# Substitutions in a minibinder against a YdeI/OmpD-like protein

The target is the bacteriocin resistance YdeI/OmpD-like protein from Actinomycetes.

Target sequence: MMIFADTASWRDWLAEHHDSATEIWVVLAKTGAPGLTYEHALQEALCYGWIDGLTRRRDSSTYIQRYTPRRPKSPWSPRNLARAELLRQQGRMHPAGQLALDRAAVPA

Starting binder sequence: MSELAEKVLEAALEALSSGGYMSPSVKKLFKQLIEERPDEAVIVLQELVDLIPDGGPPEAKKVLKKYLKKAKERAAQ

Here is the predicted structure of the unmutated complex.
């Protein structure tokens, strides 16, 4: 379980560990609470070919969110495809994230 | 619980463990459980909604709440 001070710290962890780590549990803020939000954390994860998984309780203002590398056969939601396309247009996608997105473009 | 309810729960938990996308095949399982065993569908879908914290994955929670509402309506018939 790790606490990141901000979105940049989370992105730095992903940049260093995305191709070697198998999971991480990240502390996220509940609605209206201070801290790293679900949306910001997910966007950075997608940039590195990672995806959110299960959640667990922590306290009244936070919960923990599992992140893992995307499995090659994992289906992409329409919403996550939209997020990934926006991230690509913004120049935010890392090559690992672009590879995961390119795999989604290949017909079954 | 029935075998269908267990299969639906397992499929939904797998989806939640890998990005929370309730694919068309998972949604088909929700619909089948609602039609065949609506009281069990209410139980299963309520448990799945309760797994998602406030501020957690909003798309998964929205889909689960939609089917929970359908399950409750079917169970009331």
């Amino acid at each position: 379980m790790m606490i990141f001070a901000d979105t940049a710290s989370w992105r730095d962890w992903l940049a260093e560990h995305h191709d070697s780590a198998t999971e991480i549990w990240v502390v996220l803020a509940k609605t209206g609470a201070p801290g790293l939000t679900y949306e910001h954390a997910l966007q950075e994860a997608l940039c590195y070919g990672w995806i959110d998984g299960l959640t667990r309780r922590r306290d009244s203002s936070t919960y923990i969110q599992r992140y893992t590398p995307r499995r090659p056969k994992s289906p992409w939601s329409p919403r996550n495809l939209a997020r990934a396309e926006l991230l690509r247009q913004q120049g935010r996608m890392h090559p690992a994230g672009q590879l995961a997105l390119d795999r989604a473009a290949v017909p079954a | 619980m029935s075998e269908l309810a267990e299969k639906v729960l397992e499929a939904a938990l797998e989806a939640l463990s890998s990005g929370g996308y309730m694919s068309p095949s998972v949604k088909k399982l929700f619909k089948q459980l609602i039609e065949e065993r609506p009281d069990e569908a209410v139980i299963v879908l309520q448990e799945l909604v309760d797994l998602i914290p406030d501020g957690g994955p909003p798309e998964a929670k929205k889909v689960l709440k939609k089917y929970l509402k359908k399950a409750k309506e079917r169970a009331a018939q």

All structures and changes in binding described here are computed predictions, not experimental measurements.

## Step 1: P53L

Is the P53L variant predicted to be a stronger binder than the starting design, or a weaker one?

Prediction: A much weaker one. The binder's loop residue Pro53 rests against target Thr55 and Tyr63, and with leucine no reliable bound arrangement emerges. Proline's compact ring may both fit this patch and stiffen the loop.

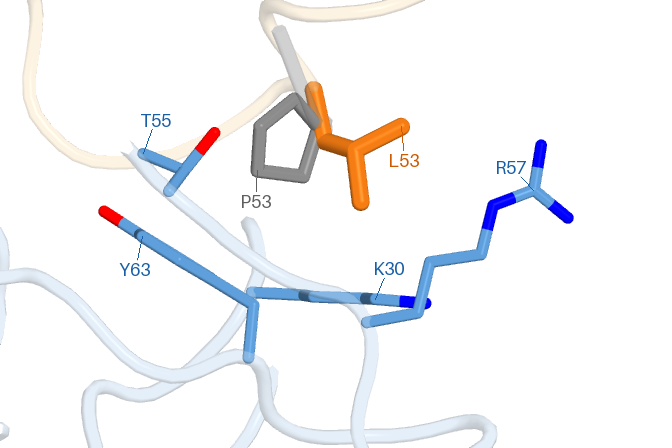
P53L overlaid on the earlier pose, with the old side chain gray, the new one orange, and target Lys30, Thr55, Arg57 and Tyr63 blue. These views use one predicted model apiece and draw its polar contacts as dashes; the text goes by what most predictions agree on, which may be fewer bonds.

## Step 2: P57V

Is P57V deleterious to modelled binding?

Prediction: Yes, severely. In the same binder loop, Pro57 lies against target Tyr38 and Thr55. The valine variant cannot be placed with confidence, so a nonpolar side chain of similar size is apparently not enough.

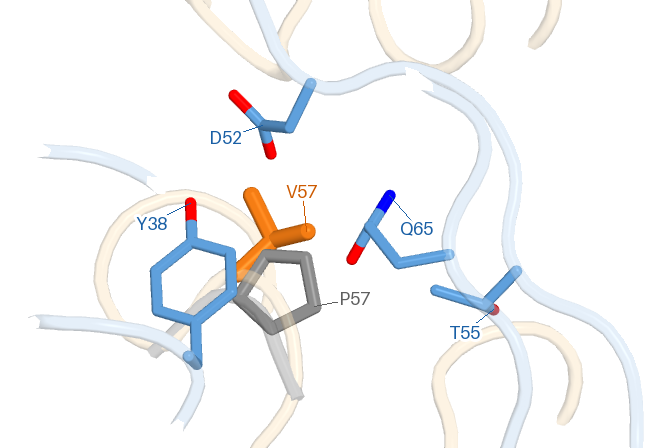
P57V overlaid on the earlier pose, near target Tyr38, Asp52, Thr55 and Gln65.

## Step 3: Y21L, P53S and G56L

A quick check on Y21L, P53S and G56L together: gain, loss, or wash?

Prediction: A large loss. Binder Tyr21 lies along target Pro75, Trp76, Ser77 and Pro78, while binder Gly56 grazes target Tyr38 and Tyr63. Replacing both, along with the binder's Pro53, leaves no convincing complex, and the blame cannot be divided.

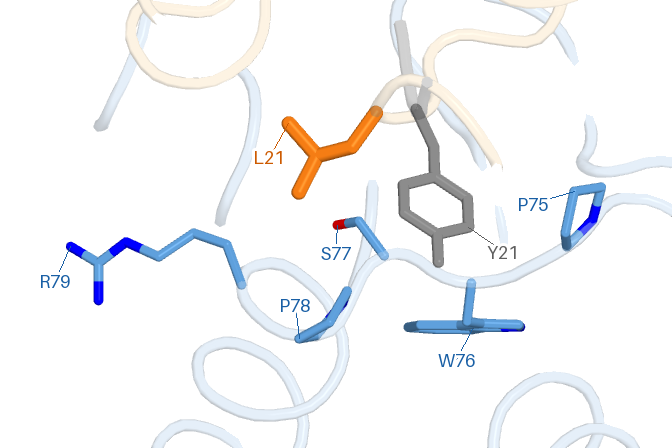
Y21L overlaid on the earlier pose, beside target Pro75 through Arg79.

## Step 4: G19N

What does G19N do to the computed strength of the complex?

Prediction: Weakens it greatly. The binder's loop residue Gly19 forms a backbone-to-backbone hydrogen bond with target Asp52. With asparagine the docking becomes uncertain, perhaps because so close an approach leaves no room for a side chain.

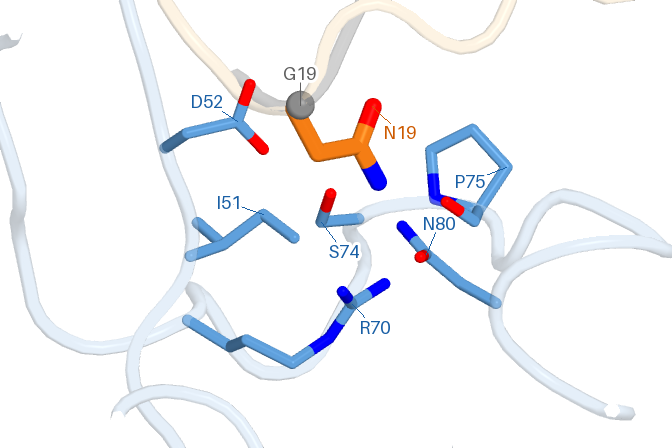
G19N overlaid on the earlier pose, near target Ile51, Asp52, Ser74 and Pro75.

## Step 5: L16E, P53A and P57A

If we make L16E, P53A and P57A, do we lose predicted affinity?

Prediction: Yes, it falls sharply. Leu16, in the binder's first helix, brushes target Gly53 and Leu54. This variant puts a charge there and removes the proline rings that meet target Thr55. Any of these changes could explain why it finds no dependable position.

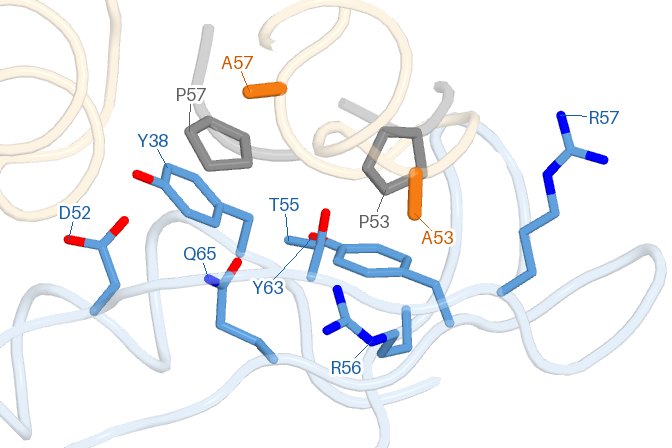
P53A and P57A, with target Tyr38, Asp52, Thr55 and Tyr63.

## Step 6: Y21H, G56V and E59W

Do Y21H, G56V and E59W leave modelled binding better or worse than in the best design so far?

Prediction: Far worse. Glu59, in the binder's fourth helix, forms salt bridges with target Arg79 and Arg83, which tryptophan cannot do. The binder also gives up Tyr21 and the flexible Gly56, and the complex is too uncertain to suggest which matters most.

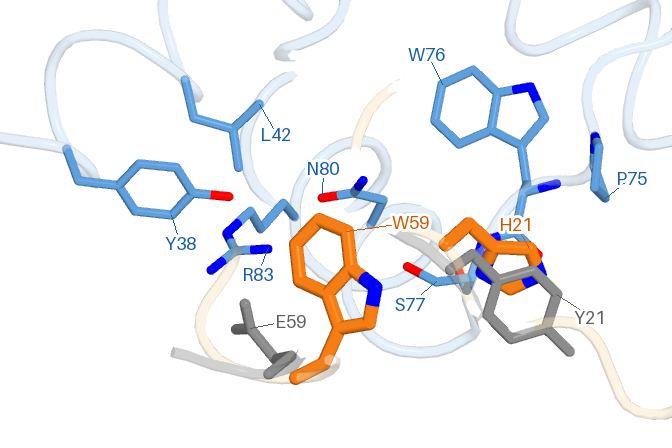
Y21H and E59W overlaid on the earlier pose, near target Tyr38, Pro75, Trp76 and Arg83.

## Step 7: S17F, Y21V and P57W

Should we expect a stronger binder from S17F, Y21V and P57W, or a weaker one?

Prediction: A much weaker one. Ser17, in the binder's first helix, sits against target Leu54. Large rings at binder positions 17 and 57 may crowd the interface, while valine lacks the broad face of binder Tyr21. No trustworthy pose is available to test either idea.

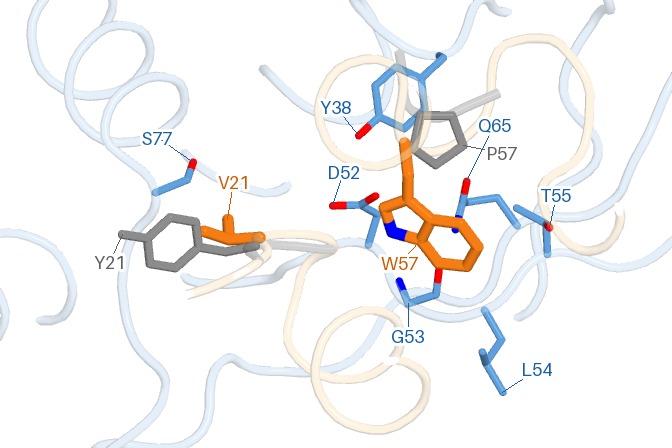
P57W and Y21V overlaid on the earlier pose, near target Tyr38, Asp52, Thr55 and Ser77.

## Step 8: L16S, D54P and E59Y

Is the combination of L16S, D54P and E59Y deleterious to predicted binding?

Prediction: Yes, strongly. The binder's loop residue Asp54 hydrogen-bonds to target Thr31. This variant removes that polar side chain, shrinks binder Leu16 and loses the charge facing target Arg79 and Arg83. Its placement is unresolved, and each substitution may contribute.

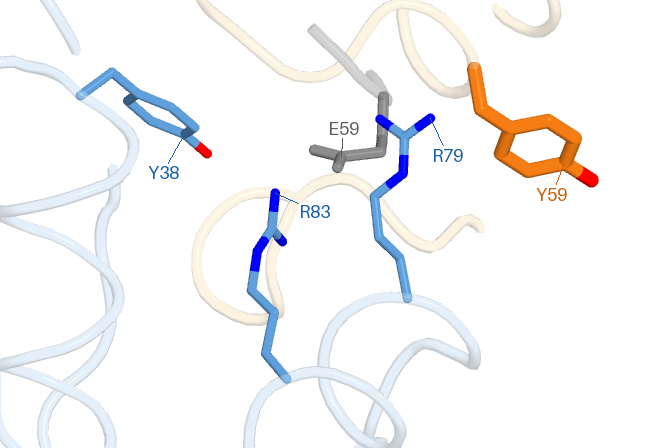
E59Y, with target Tyr38, Arg79 and Arg83.

## Step 9: P57Q

A quick check on P57Q: gain, loss, or wash?

Prediction: A large gain. Binder Gln57 gives up proline's contact with target Thr55 but still lies against Tyr38, and it adds hydrogen bonds to target Asp52 and the backbone of Gly53. Its amide reaches polar groups that neither proline nor valine can satisfy, which probably outweighs a new like-charge approach between binder Glu59 and target Glu39. This becomes the best design so far, and P57Q is carried forward.

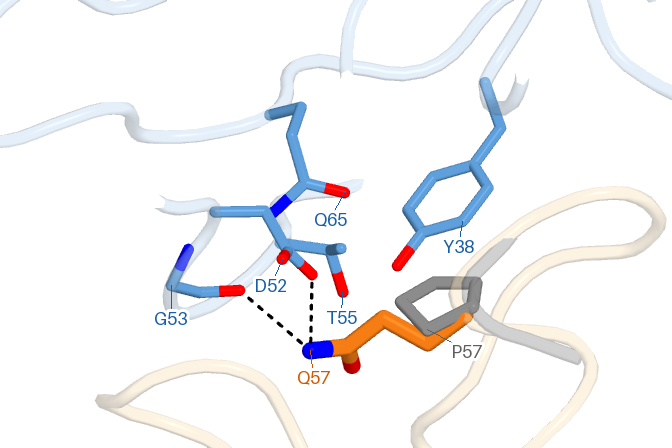
P57Q, with target Tyr38, Asp52, Gly53, Thr55 and Gln65.

## Step 10: S18K

What does S18K do to the modelled strength of the complex?

Prediction: Weakens it greatly. The binder's loop residue Ser18 only skims target Ile51, Asp52, Gly53, Arg71 and Ser74. Lysine brings a positive charge close to that arginine, which also loses its salt bridge with binder Glu14. Repulsion is a likely cause.

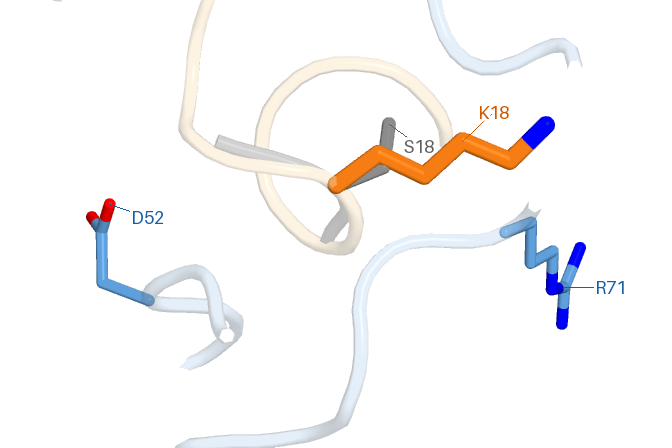
S18K, with target Asp52 and Arg71.

## Step 11: L16M, S17G and S18D

If we make L16M, S17G and S18D, do we lose predicted affinity?

Prediction: No, we gain it. Binder Asp18 forms a salt bridge with target Arg71, in place of the one from binder Glu14, and hydrogen-bonds to target Ser74. Binder Met16 touches the target as lightly as leucine does, and Gly17 loosens the contact with target Leu54. The aspartate is the likeliest contributor, though it is not tested alone. All three substitutions join the best design so far.

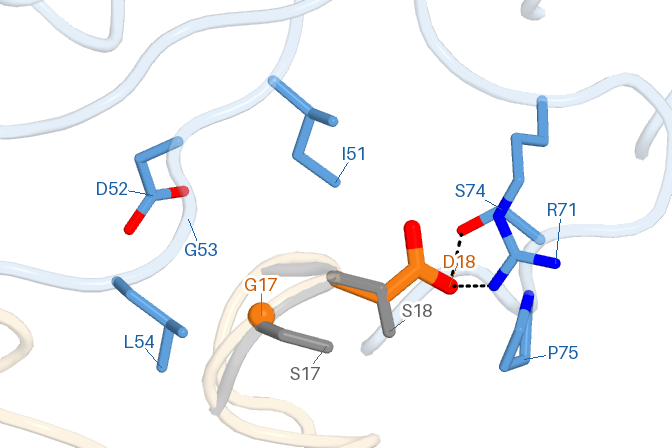
S18D and S17G, with target Asp52, Leu54, Arg71 and Ser74.

## Step 12: M16F, Y21L and Q57H

Do M16F, Y21L and Q57H leave computed binding better or worse?

Prediction: Far worse. No credible docking remains. Histidine may fail to reproduce the hydrogen bonds from binder Gln57 to target Asp52 and Gly53, but the binder's loss of Tyr21 or its bulkier Phe16 could also be responsible.

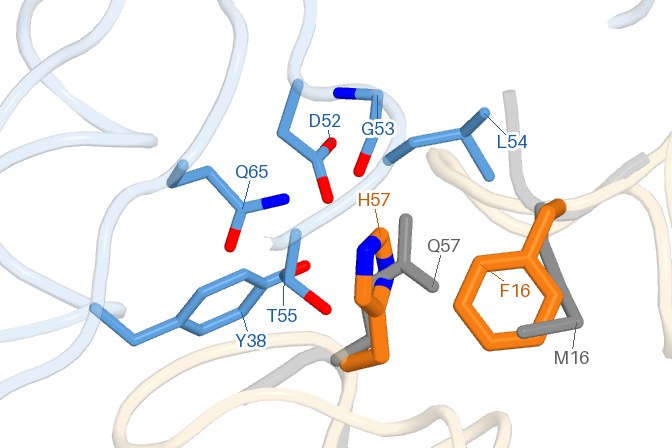
Q57H and M16F overlaid on the earlier pose, near target Tyr38, Asp52, Gly53 and Leu54.

## Step 13: G17D

Is the G17D variant predicted to be a stronger binder than the best design so far, or a weaker one?

Prediction: Neither; it is about equivalent. Binder Gly17 makes only glancing contact, whereas Asp17 nestles against target Leu54, hydrogen-bonds to its backbone and forms a salt bridge with target Arg66. The contacts alone do not explain the tie, though stripping water from a charged group may offset them. The binder keeps Gly17.

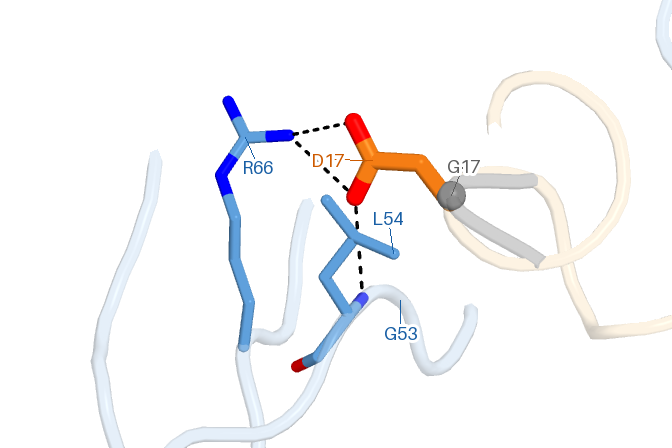
G17D, with target Gly53, Leu54 and Arg66.

## Step 14: L13P, D18N and Q57Y

Are L13P, D18N and Q57Y together deleterious to modelled binding?

Prediction: Yes, severely. Binder Leu13 hardly reaches target Leu54, but proline there could disrupt the first helix. Asparagine removes the charge paired with target Arg71, and tyrosine replaces the amide facing target Asp52. With the bound geometry uncertain, these causes cannot be separated.

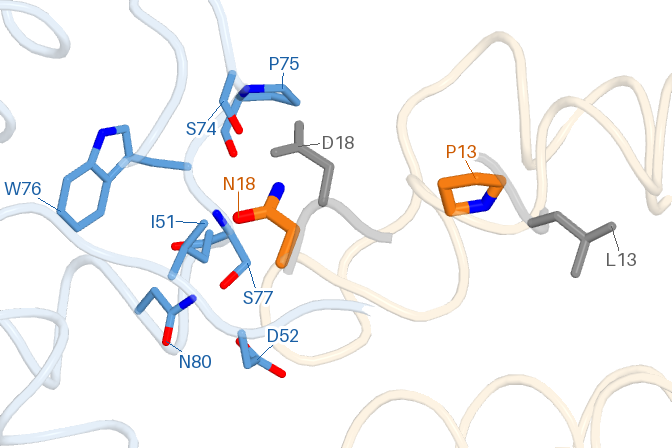
D18N and L13P overlaid on the earlier pose, near target Ile51, Asp52, Ser74 and Pro75.

## Step 15: M16L, G17D and M22F

A quick check on M16L, G17D and M22F: gain, loss, or wash?

Prediction: A wash. Binder Asp17 again engages target Leu54 and Arg66. Binder position 16 stays in light contact, and loop position 22 has no consistent contact before or after. Binder Tyr21 slips away from target Trp76 without an evident net cost. None of these substitutions is kept.

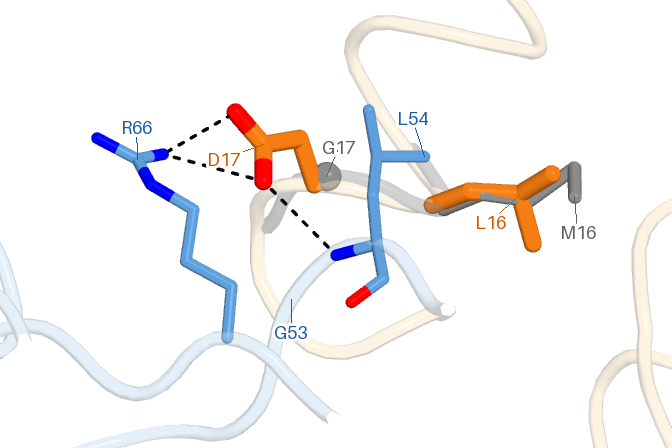
G17D and M16L, with target Gly53, Leu54 and Arg66.

## Step 16: M16W

What does M16W do to the predicted strength of the complex?

Prediction: Weakens it greatly. Binder Trp16 presses against target Gly53 and Leu54, which methionine only brushes, but the salt bridge from binder Asp18 to target Arg71 disappears. The large ring may shift the neighbouring loop, trading a valuable charge pair for extra packing.

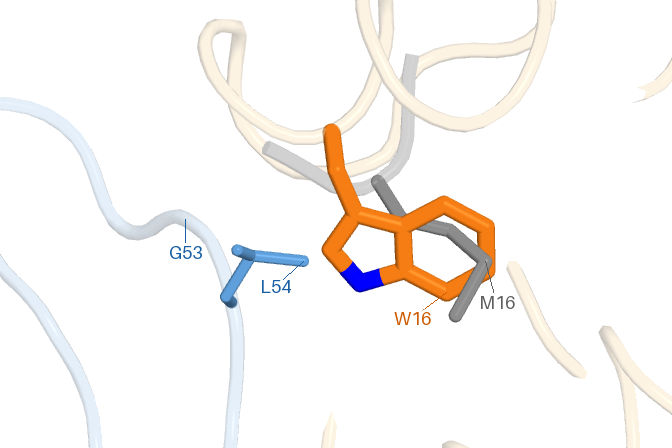
M16W, with target Gly53 and Leu54.

## Step 17: A5Q, M16S and G17K

If we make A5Q, M16S and G17K, do we lose computed affinity?

Prediction: Yes, it drops steeply. Binder position 5 remains off the interface and Ser16 makes little contact, but Lys17 lies against the like-charged target Arg71. That repulsion plausibly dominates, even though binder Glu14 regains its salt bridge to the arginine and binder Asp18 settles against target Ser74 and Pro75. The lysine's effect is not isolated.

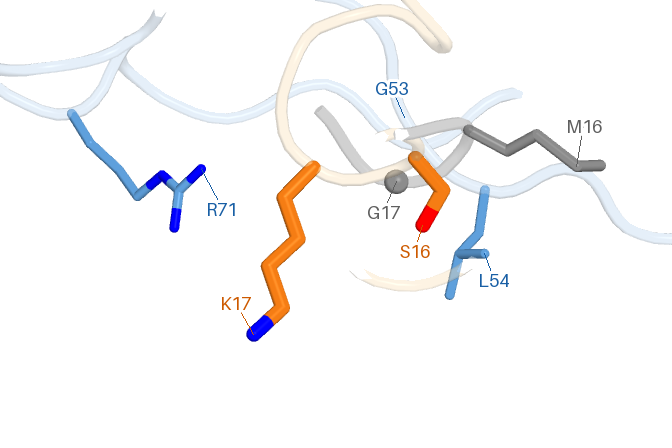
G17K and M16S, with target Gly53, Leu54 and Arg71.

## Step 18: G19I, P53A and G56S

Do G19I, P53A and G56S leave expected binding better or worse?

Prediction: Far worse. The variant has no well-defined place on the target. As suspected for asparagine, isoleucine at binder position 19 may obstruct the backbone hydrogen bond to target Asp52, although the other substitutions could disturb the loop facing target Tyr63.

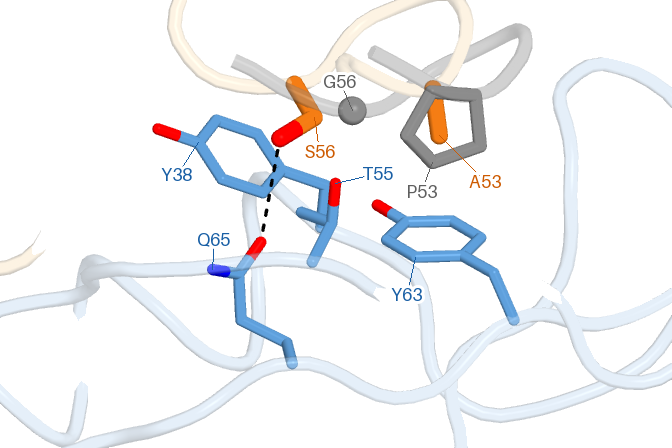
P53A and G56S, with target Tyr38, Thr55, Tyr63 and Gln65.

## What the target wants from a binder

The best design overall comes from step 11. It carries L16M, S17G, S18D and P57Q, and is predicted to bind far better than the start.

Final binder sequence: MSELAEKVLEAALEAMGDGGYMSPSVKKLFKQLIEERPDEAVIVLQELVDLIPDGGQPEAKKVLKKYLKKAKERAAQ

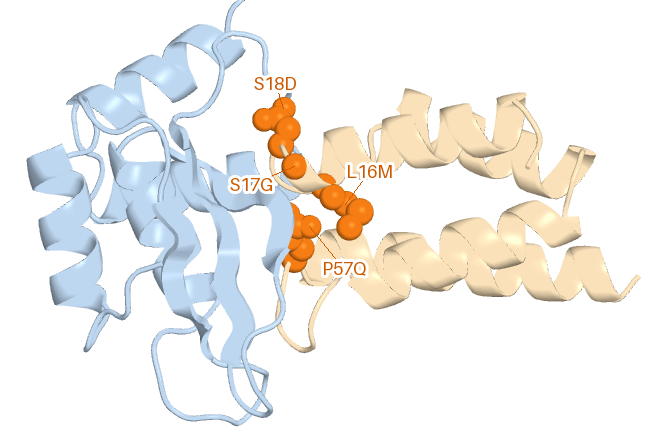
The whole final complex, with the target pale blue, the binder pale orange and the side chains that differ from the start as orange spheres.

The predictions favor a binder that meets the target strand around Asp52 with two loops. In the first, they favor a negative charge at position 18 for target Arg71, glycine at 19 for the backbone approach to target Asp52, and tyrosine at 21 along target Pro75 through Pro78. In the second, they favor proline at 53 against target Thr55 and Tyr63, and glutamine at 57 to combine packing with hydrogen bonds. Binder Asp54 meets target Thr31, and binder Glu59 pairs with target Arg79 and Arg83, though these two binder residues, like Tyr21, are only ever replaced alongside others.

Binder position 16 appears to accept methionine or leucine, and position 17 glycine or aspartate. The predictions argue against positive charge near target Arg71, tryptophan at binder position 16, a side chain at 19, leucine at 53 and valine at 57.